The binder covers a mixed surface on a DUF4476 domain-containing protein from Flavobacteriaceae, where strands bearing aromatic and charged side chains lie beside a loop rich in lysine and arginine. Both the structures and the changes in binding described here come from computation, not from experiment.

Target: MKMKNYFWIIFVLLIITSCQFNKQKEEKYYPFTDLEISAIKKDSENNFEIKDSAAIQEISSFLKKLSSEDLIKGKRLHGAEKLCDIIIKNSTDDDIQIFISSHKKDGITADFLQERQADNFTYFLGRLYDANKFVHLFEKHGLNCDE

Starting design, a minibinder of 68 residues: NPKKKRELRKQLKLPTAQLHSAIPVALKKVDDAANDGSEPDWPELGEDIGDIIGTIIDIIKIIIALNQ

Modelled complex:
Amino acid sequence: MKMKNYFWIIFVLLIITSCQFNKQKEEKYYPFTDLEISAIKKDSENNFEIKDSAAIQEISSFLKKLSSEDLIKGKRLHGAEKLCDIIIKNSTDDDIQIFISSHKKDGITADFLQERQADNFTYFLGRLYDANKFVHLFEKHGLNCDE
Amino acid sequence: NPKKKRELRKQLKLPTAQLHSAIPVALKKVDDAANDGSEPDWPELGEDIGDIIGTIIDIIKIIIALNQ
């Protein structure tokens, strides 16, 4: 294999690998157990927020029933069409960002991320497949991804 | 175009975070097999490695678009 293209790929991989070696703590952390949601909003120019306590409790209950096995890591999401970005404002820890996407093969998915202020780094918490019910909970309370 | 660049930087969040999580998942499978004195599931590991490479390519495409 010629070195010029391979060197660039190896260099990128070495940089990424150096950042990865301190990660193993993350597999033991499950962020939804202690989650206290203060607001849920779309990450857009629209300032709409879900602040109704009954709505927040219904969405929080759904999230707290998820297990670490429901959130899949390590799979590429190729060919996804982005539907919306959601921010869950958390009172007890850093906020959670959710990317909702549509796939021809995999249907509706929700990718969960958390930007941790202590590390100045965004962590992938996992992907929920078959997320139609989750999206419908947001729509039920006025947060529509197609708007 | 600064608005396009801001959107492209937002698009980097997911694949970058996903890449960061995917490498330890693959490494754990290799480490678990070594600790058990067994072979890893090579088809599964090959799929994981392919997903990692594909994610790197996705990131590179966005970086290229940011510099246009």

Helix 1 of the binder lays L14, A17, Q18 and S21 against target F124, while its E7 and K10 pair with charged target residues nearby. Helix 2 presents acidic side chains to target K75 and R76. Each mutant is made from, and compared with, the best design so far, called the template.

## A17I

Binder A17, in helix 1, rests against target T122 and F124. Replacing it with isoleucine is predicted to be deleterious. The mutant cannot be placed reliably on the target, so its contacts are unknown, but a branched side chain probably needs more room than this site offers.

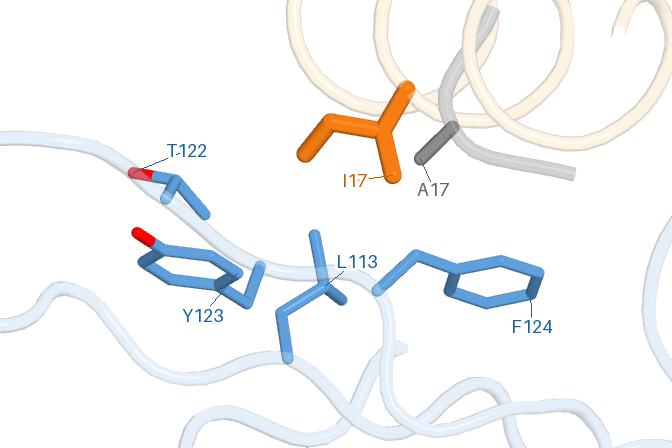
Binder A17I beside target L113, T122, Y123 and F124, with the old side chain in gray, the new one in orange and target residues in blue. These views use one predicted model apiece and draw its polar contacts as dashes; the discussion ignores those that don't recur across predictions.

## E7Q

Glutamine removes the charge of binder E7, which forms a salt bridge from helix 1 to target K82. The mutant ranks level with the template and is not kept. Q7 makes no lasting contact, while binder K13 leaves target Q97 and F99 to pair with E115. The K82 bridge seems dispensable, or the new pair compensates.

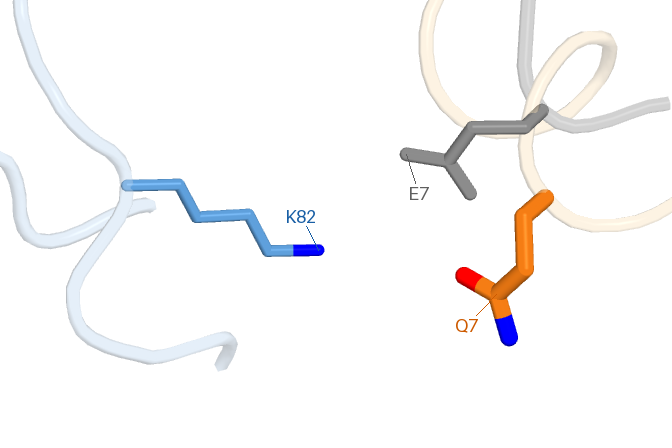
Binder E7Q with target K82.

## I23V

Binder I23, in helix 1, only brushes target I16 and Q20. Shortening it to valine is predicted to be neutral, so isoleucine stays. V23 meets the target's L14, and binder K13 loses its hydrogen bond to target Q97. One modest hydrophobic contact appears as good as another here.

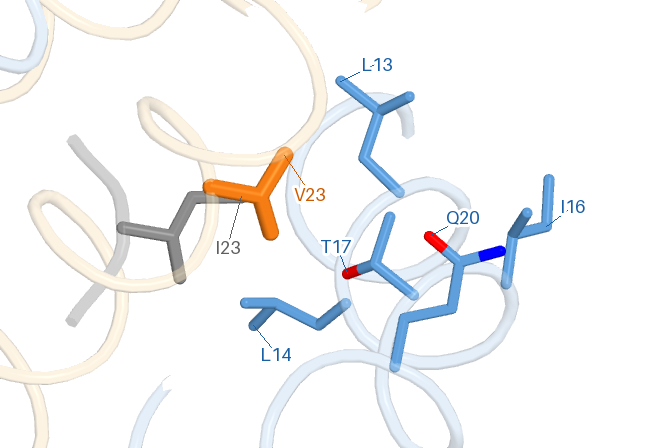
Binder I23V with target L13, L14, I16, T17 and Q20.

## A22M

The methyl group of binder A22 reaches from helix 1 to G74 in the target's basic loop. Methionine here is predicted to stabilize the complex, and the mutant becomes the template.

M22 lies along target G74, K75 and R76. The binder shifts, its K13 leaving target Q97 and F99 and its H20 leaving target Y123. A long, flexible, nonpolar side chain can follow a loop's contour, and the added packing probably outweighs these losses.

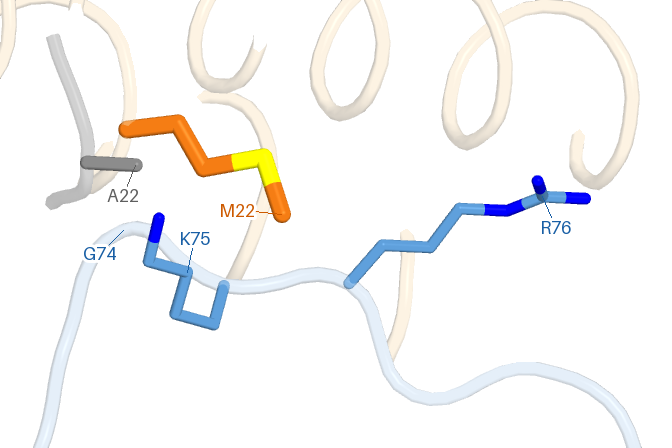
Binder A22M with target G74, K75 and R76.

## P24Q

In the current template, binder P24 in helix 1 grazes target N22. The glutamine mutant is superior by the score and is carried forward.

Q24 has just as little contact with N22. Elsewhere, binder S21 gains a hydrogen bond to the backbone of target K73 and binder K13 pairs with target E115, while binder L14 parts from target L113. Proline lacks the amide hydrogen needed for regular helical bonding, so removing it may let the helix seat better.

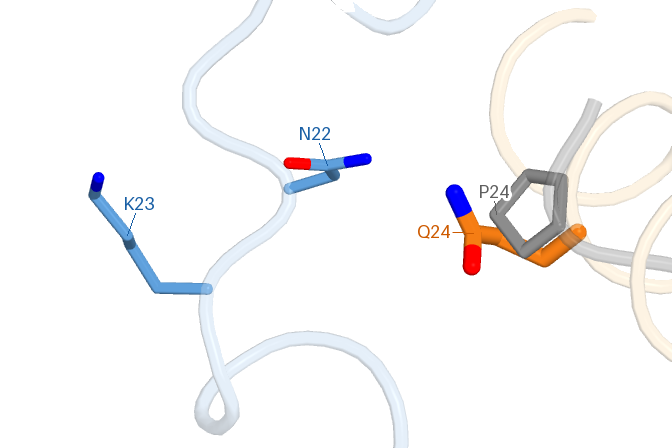
Binder P24Q with target N22 and K23.

## K61L

Binder K61, in helix 2, has no persistent contact with the target. Leucine is predicted to be tolerated without benefit, and is not retained. It too stays clear of the target, which probably explains why losing the charge matters little.

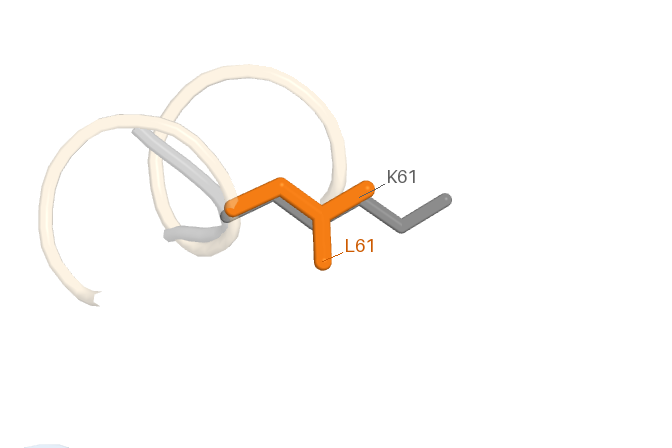
Binder K61L, with the old binder laid onto the new pose and no target residue near enough to draw.

## D51N

Binder D51, in helix 2, lies against target R76 and hydrogen-bonds to its backbone. With asparagine, similar in shape but uncharged, the design ranks lower, and the template stands.

N51 still touches R76 but bonds to the backbone of target G74 instead. The salt bridge from binder D48 to target K75 disappears, although binder K13 and L14 regain target Q97 and L113, respectively. The redirected hydrogen bond may hold the loop in a less favorable arrangement.

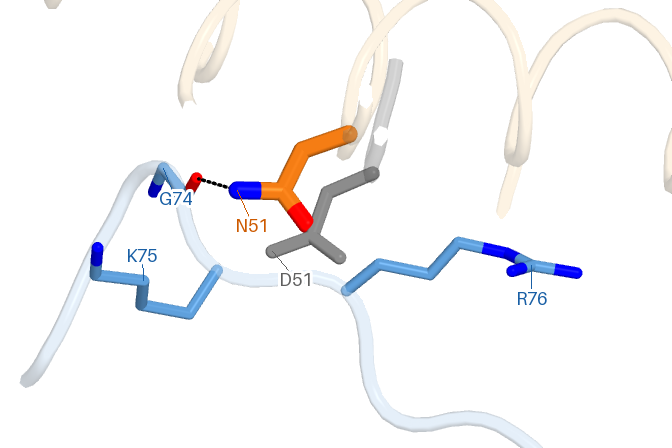
Binder D51N with target G74, K75 and R76.

## N67A

Near the end of helix 2, binder N67 makes no steady contact. Alanine leaves the ranking essentially unchanged and is set aside. A67 is also out of reach of the target. The distant bridge from binder E7 to target K82 lapses, again at no evident cost.

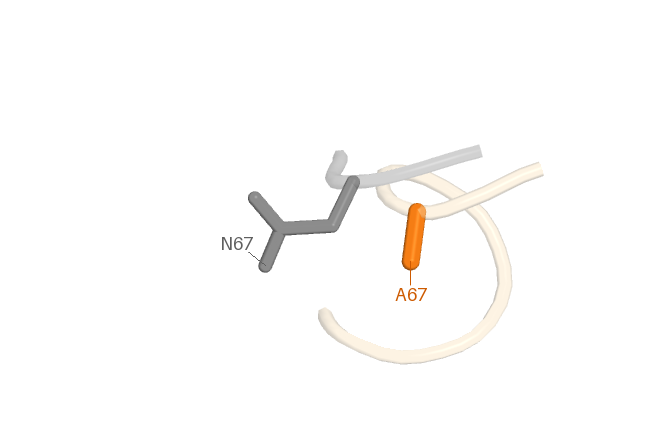
Binder N67A, with no target residue close enough to show.

## D31Q

Binder D31 lies in helix 1 without engaging the target. The glutamine replacement is predicted to be neutral and is not adopted. Q31 finds no partner either, and a hydrogen bond between binder Q18 and target D111 is lost with little apparent effect.

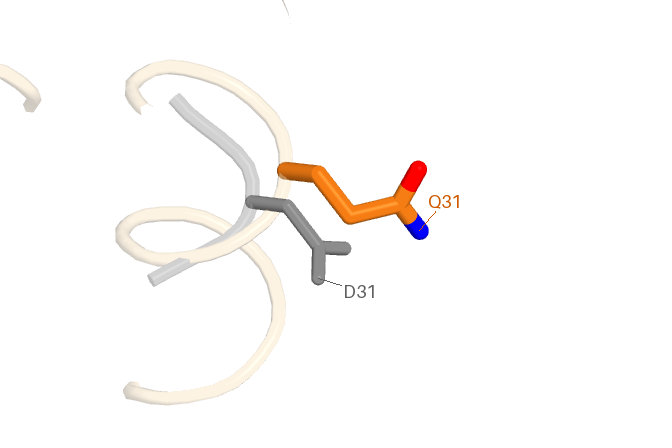
Binder D31Q, with no target residue within drawing distance.

## S38T

Threonine adds a methyl group to binder S38, a loop residue with no regular target contact. The two designs rank alike, so serine remains. T38 stays off the interface, and the bond from binder Q18 to target D111 again drops out, suggesting that it contributes little.

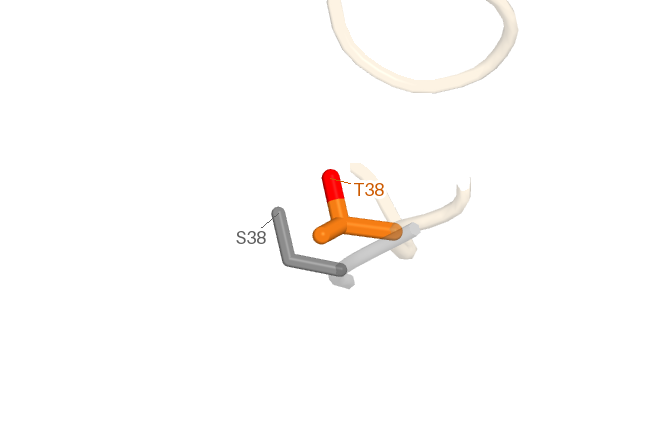
Binder S38T, with no target residue near enough to appear.

## D51W

Tryptophan puts a large ring in place of binder D51 and its hydrogen bond to the backbone of target R76. The replacement is predicted to be tolerated, but offers no advance and is not kept.

W51 spreads over target G74, K75 and R76, and binder D48 loses target K75. Asparagine also removed the charge and this bridge, so neither loss necessarily lowers the ranking. Broad packing by the ring may supply compensation that asparagine cannot.

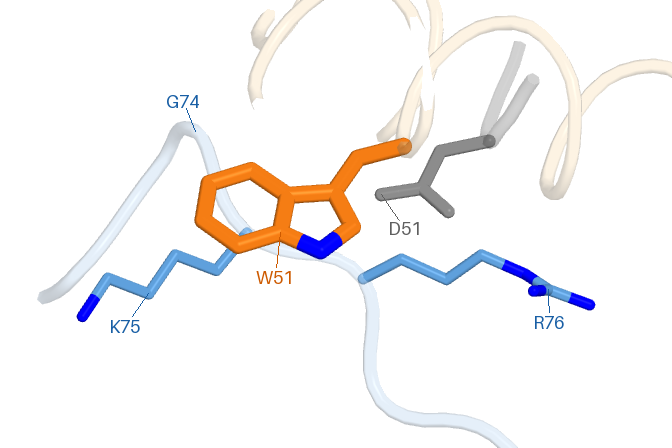
Binder D51W with target G74, K75 and R76.

## K10Y

Binder K10, in helix 1, forms a salt bridge with target D43. The tyrosine mutant is neither superior nor inferior by the score, and lysine is retained.

Y10 hydrogen-bonds to target D43 and D85 and rests against D85 and F99. Binder K13 and L14 also recover target Q97 and L113, respectively. Hydrogen bonding and ring packing seem a fair exchange for the ion pair.

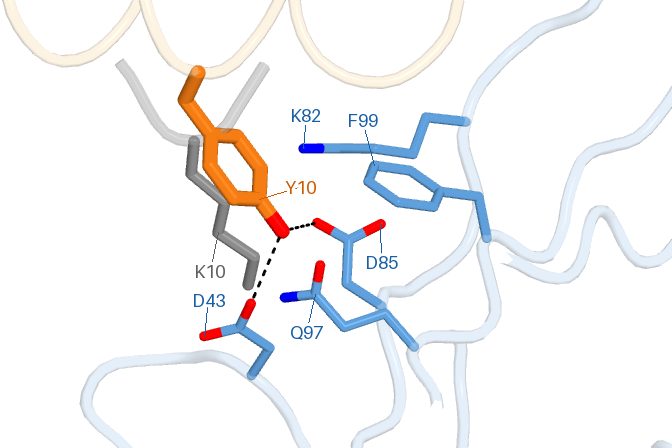
Binder K10Y with target D43, K82, D85, Q97 and F99.

## A17Y

Binder A17, still seated on target T122 and F124, is replaced by tyrosine. This is predicted to destabilize the complex, and the template is unchanged.

Y17 touches target L113 and T122 but not F124. Binder K13 trades its bridge to target E115 for a hydrogen bond to Q97, and binder M22 loses target K75. Taken with the isoleucine mutant, this suggests that bulk at position 17 keeps the helix from lying close to the strands.

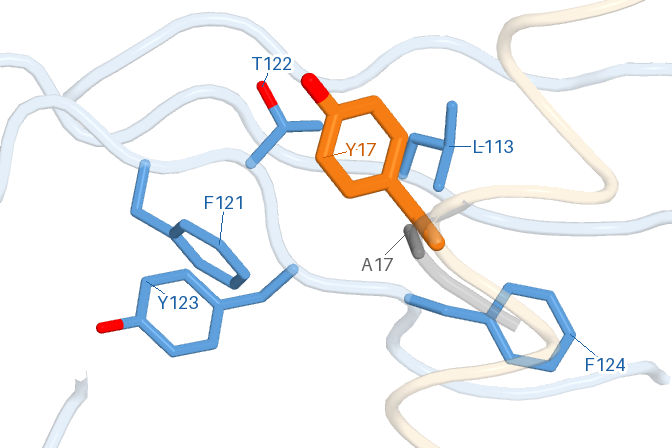
Binder A17Y with target L113, F121, T122, Y123 and F124.

## D58S

Binder D58 forms a salt bridge from helix 2 to target R76. Serine is predicted to be neutral and is not carried forward. S58 hydrogen-bonds to the same arginine, so a small polar group may suffice. Meanwhile, binder K13 switches from target E115 to Q97, and binder L14 regains target L113.

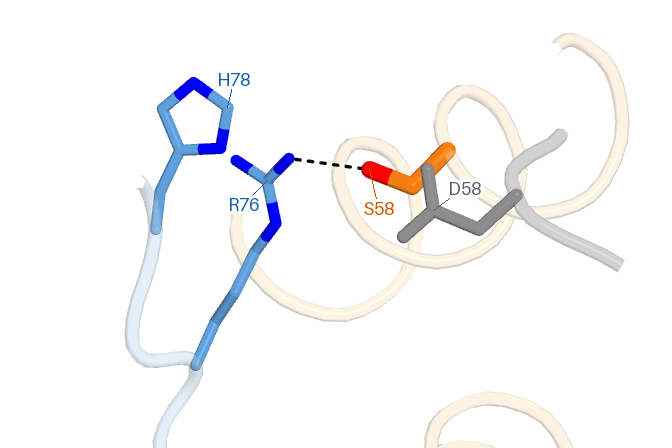
Binder D58S with target R76 and H78.

## P15K

Binder P15 sits within helix 1 and has no stable contact with the target. The lysine replacement is predicted to be strongly advantageous, and the mutant becomes the template.

K15 only skims target L77, and binder K13 gains contact with target T122. These small changes do not explain so large an effect. More plausibly, removing proline regularizes the helix between L14 and A17, both of which face the target strands. Only lysine is tested here, so a role for its side chain remains possible.

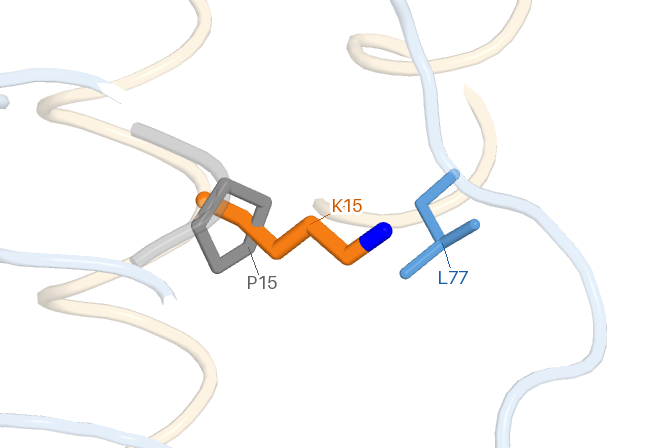
Binder P15K with target L77.

## Q24L

Binder Q24, in helix 1, now has no consistent target contact. With leucine the ranking holds about steady, and glutamine stays. L24 rests against target F21 for no predicted gain, which fits the idea that the earlier benefit at this position came from removing proline.

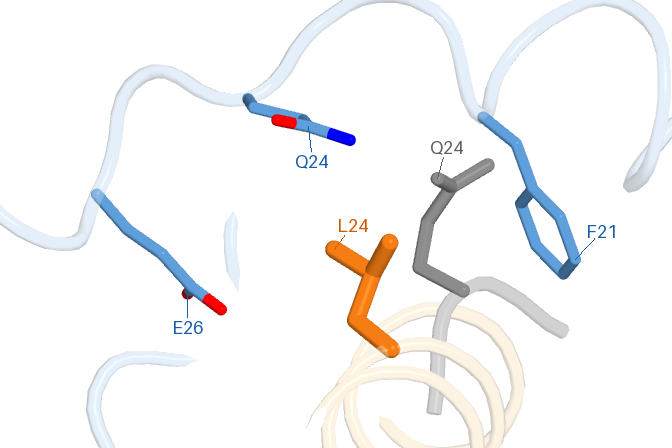
Binder Q24L with target F21, Q24 and E26.

## The resulting design

The best design carries P15K/A22M/P24Q. It ranks far higher than the starting design, and its interface is predicted with confidence.

Final sequence: NPKKKRELRKQLKLKTAQLHSMIQVALKKVDDAANDGSEPDWPELGEDIGDIIGTIIDIIKIIIALNQ

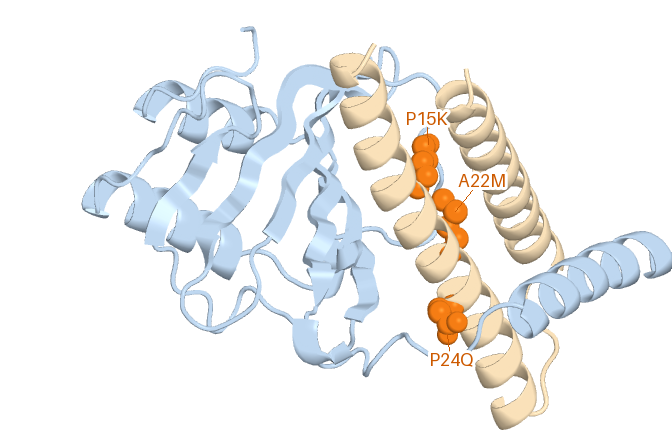
The whole final complex, with the target in pale blue, the binder in pale orange and the side chains that differ from the start as orange spheres.

## What the target asks of a binder

The predictions favor a first helix, free of proline at positions 15 and 24, lying close against the target strands. Binder L14 supplies nonpolar packing against target F99 and F124, with Q18 and S21 also on F124 and H20 on F121, although these four binder residues are never varied. Position 17 does best as alanine, and position 22 favors a long nonpolar side chain such as methionine along target G74 to R76.

Charged pairs surround this core. Binder K3, R6, K10 and K13 meet acidic target residues, while binder E47 and D58 meet target K75 and R76. Individual pairs appear negotiable, since position 7 accepts glutamine, position 10 tyrosine and position 58 serine. At position 51, aspartate or tryptophan suits the loop.

The predictions argue against bulk at position 17 and asparagine at position 51, and show no gain from changing positions 31, 38, 61 or 67, which lie off the interface.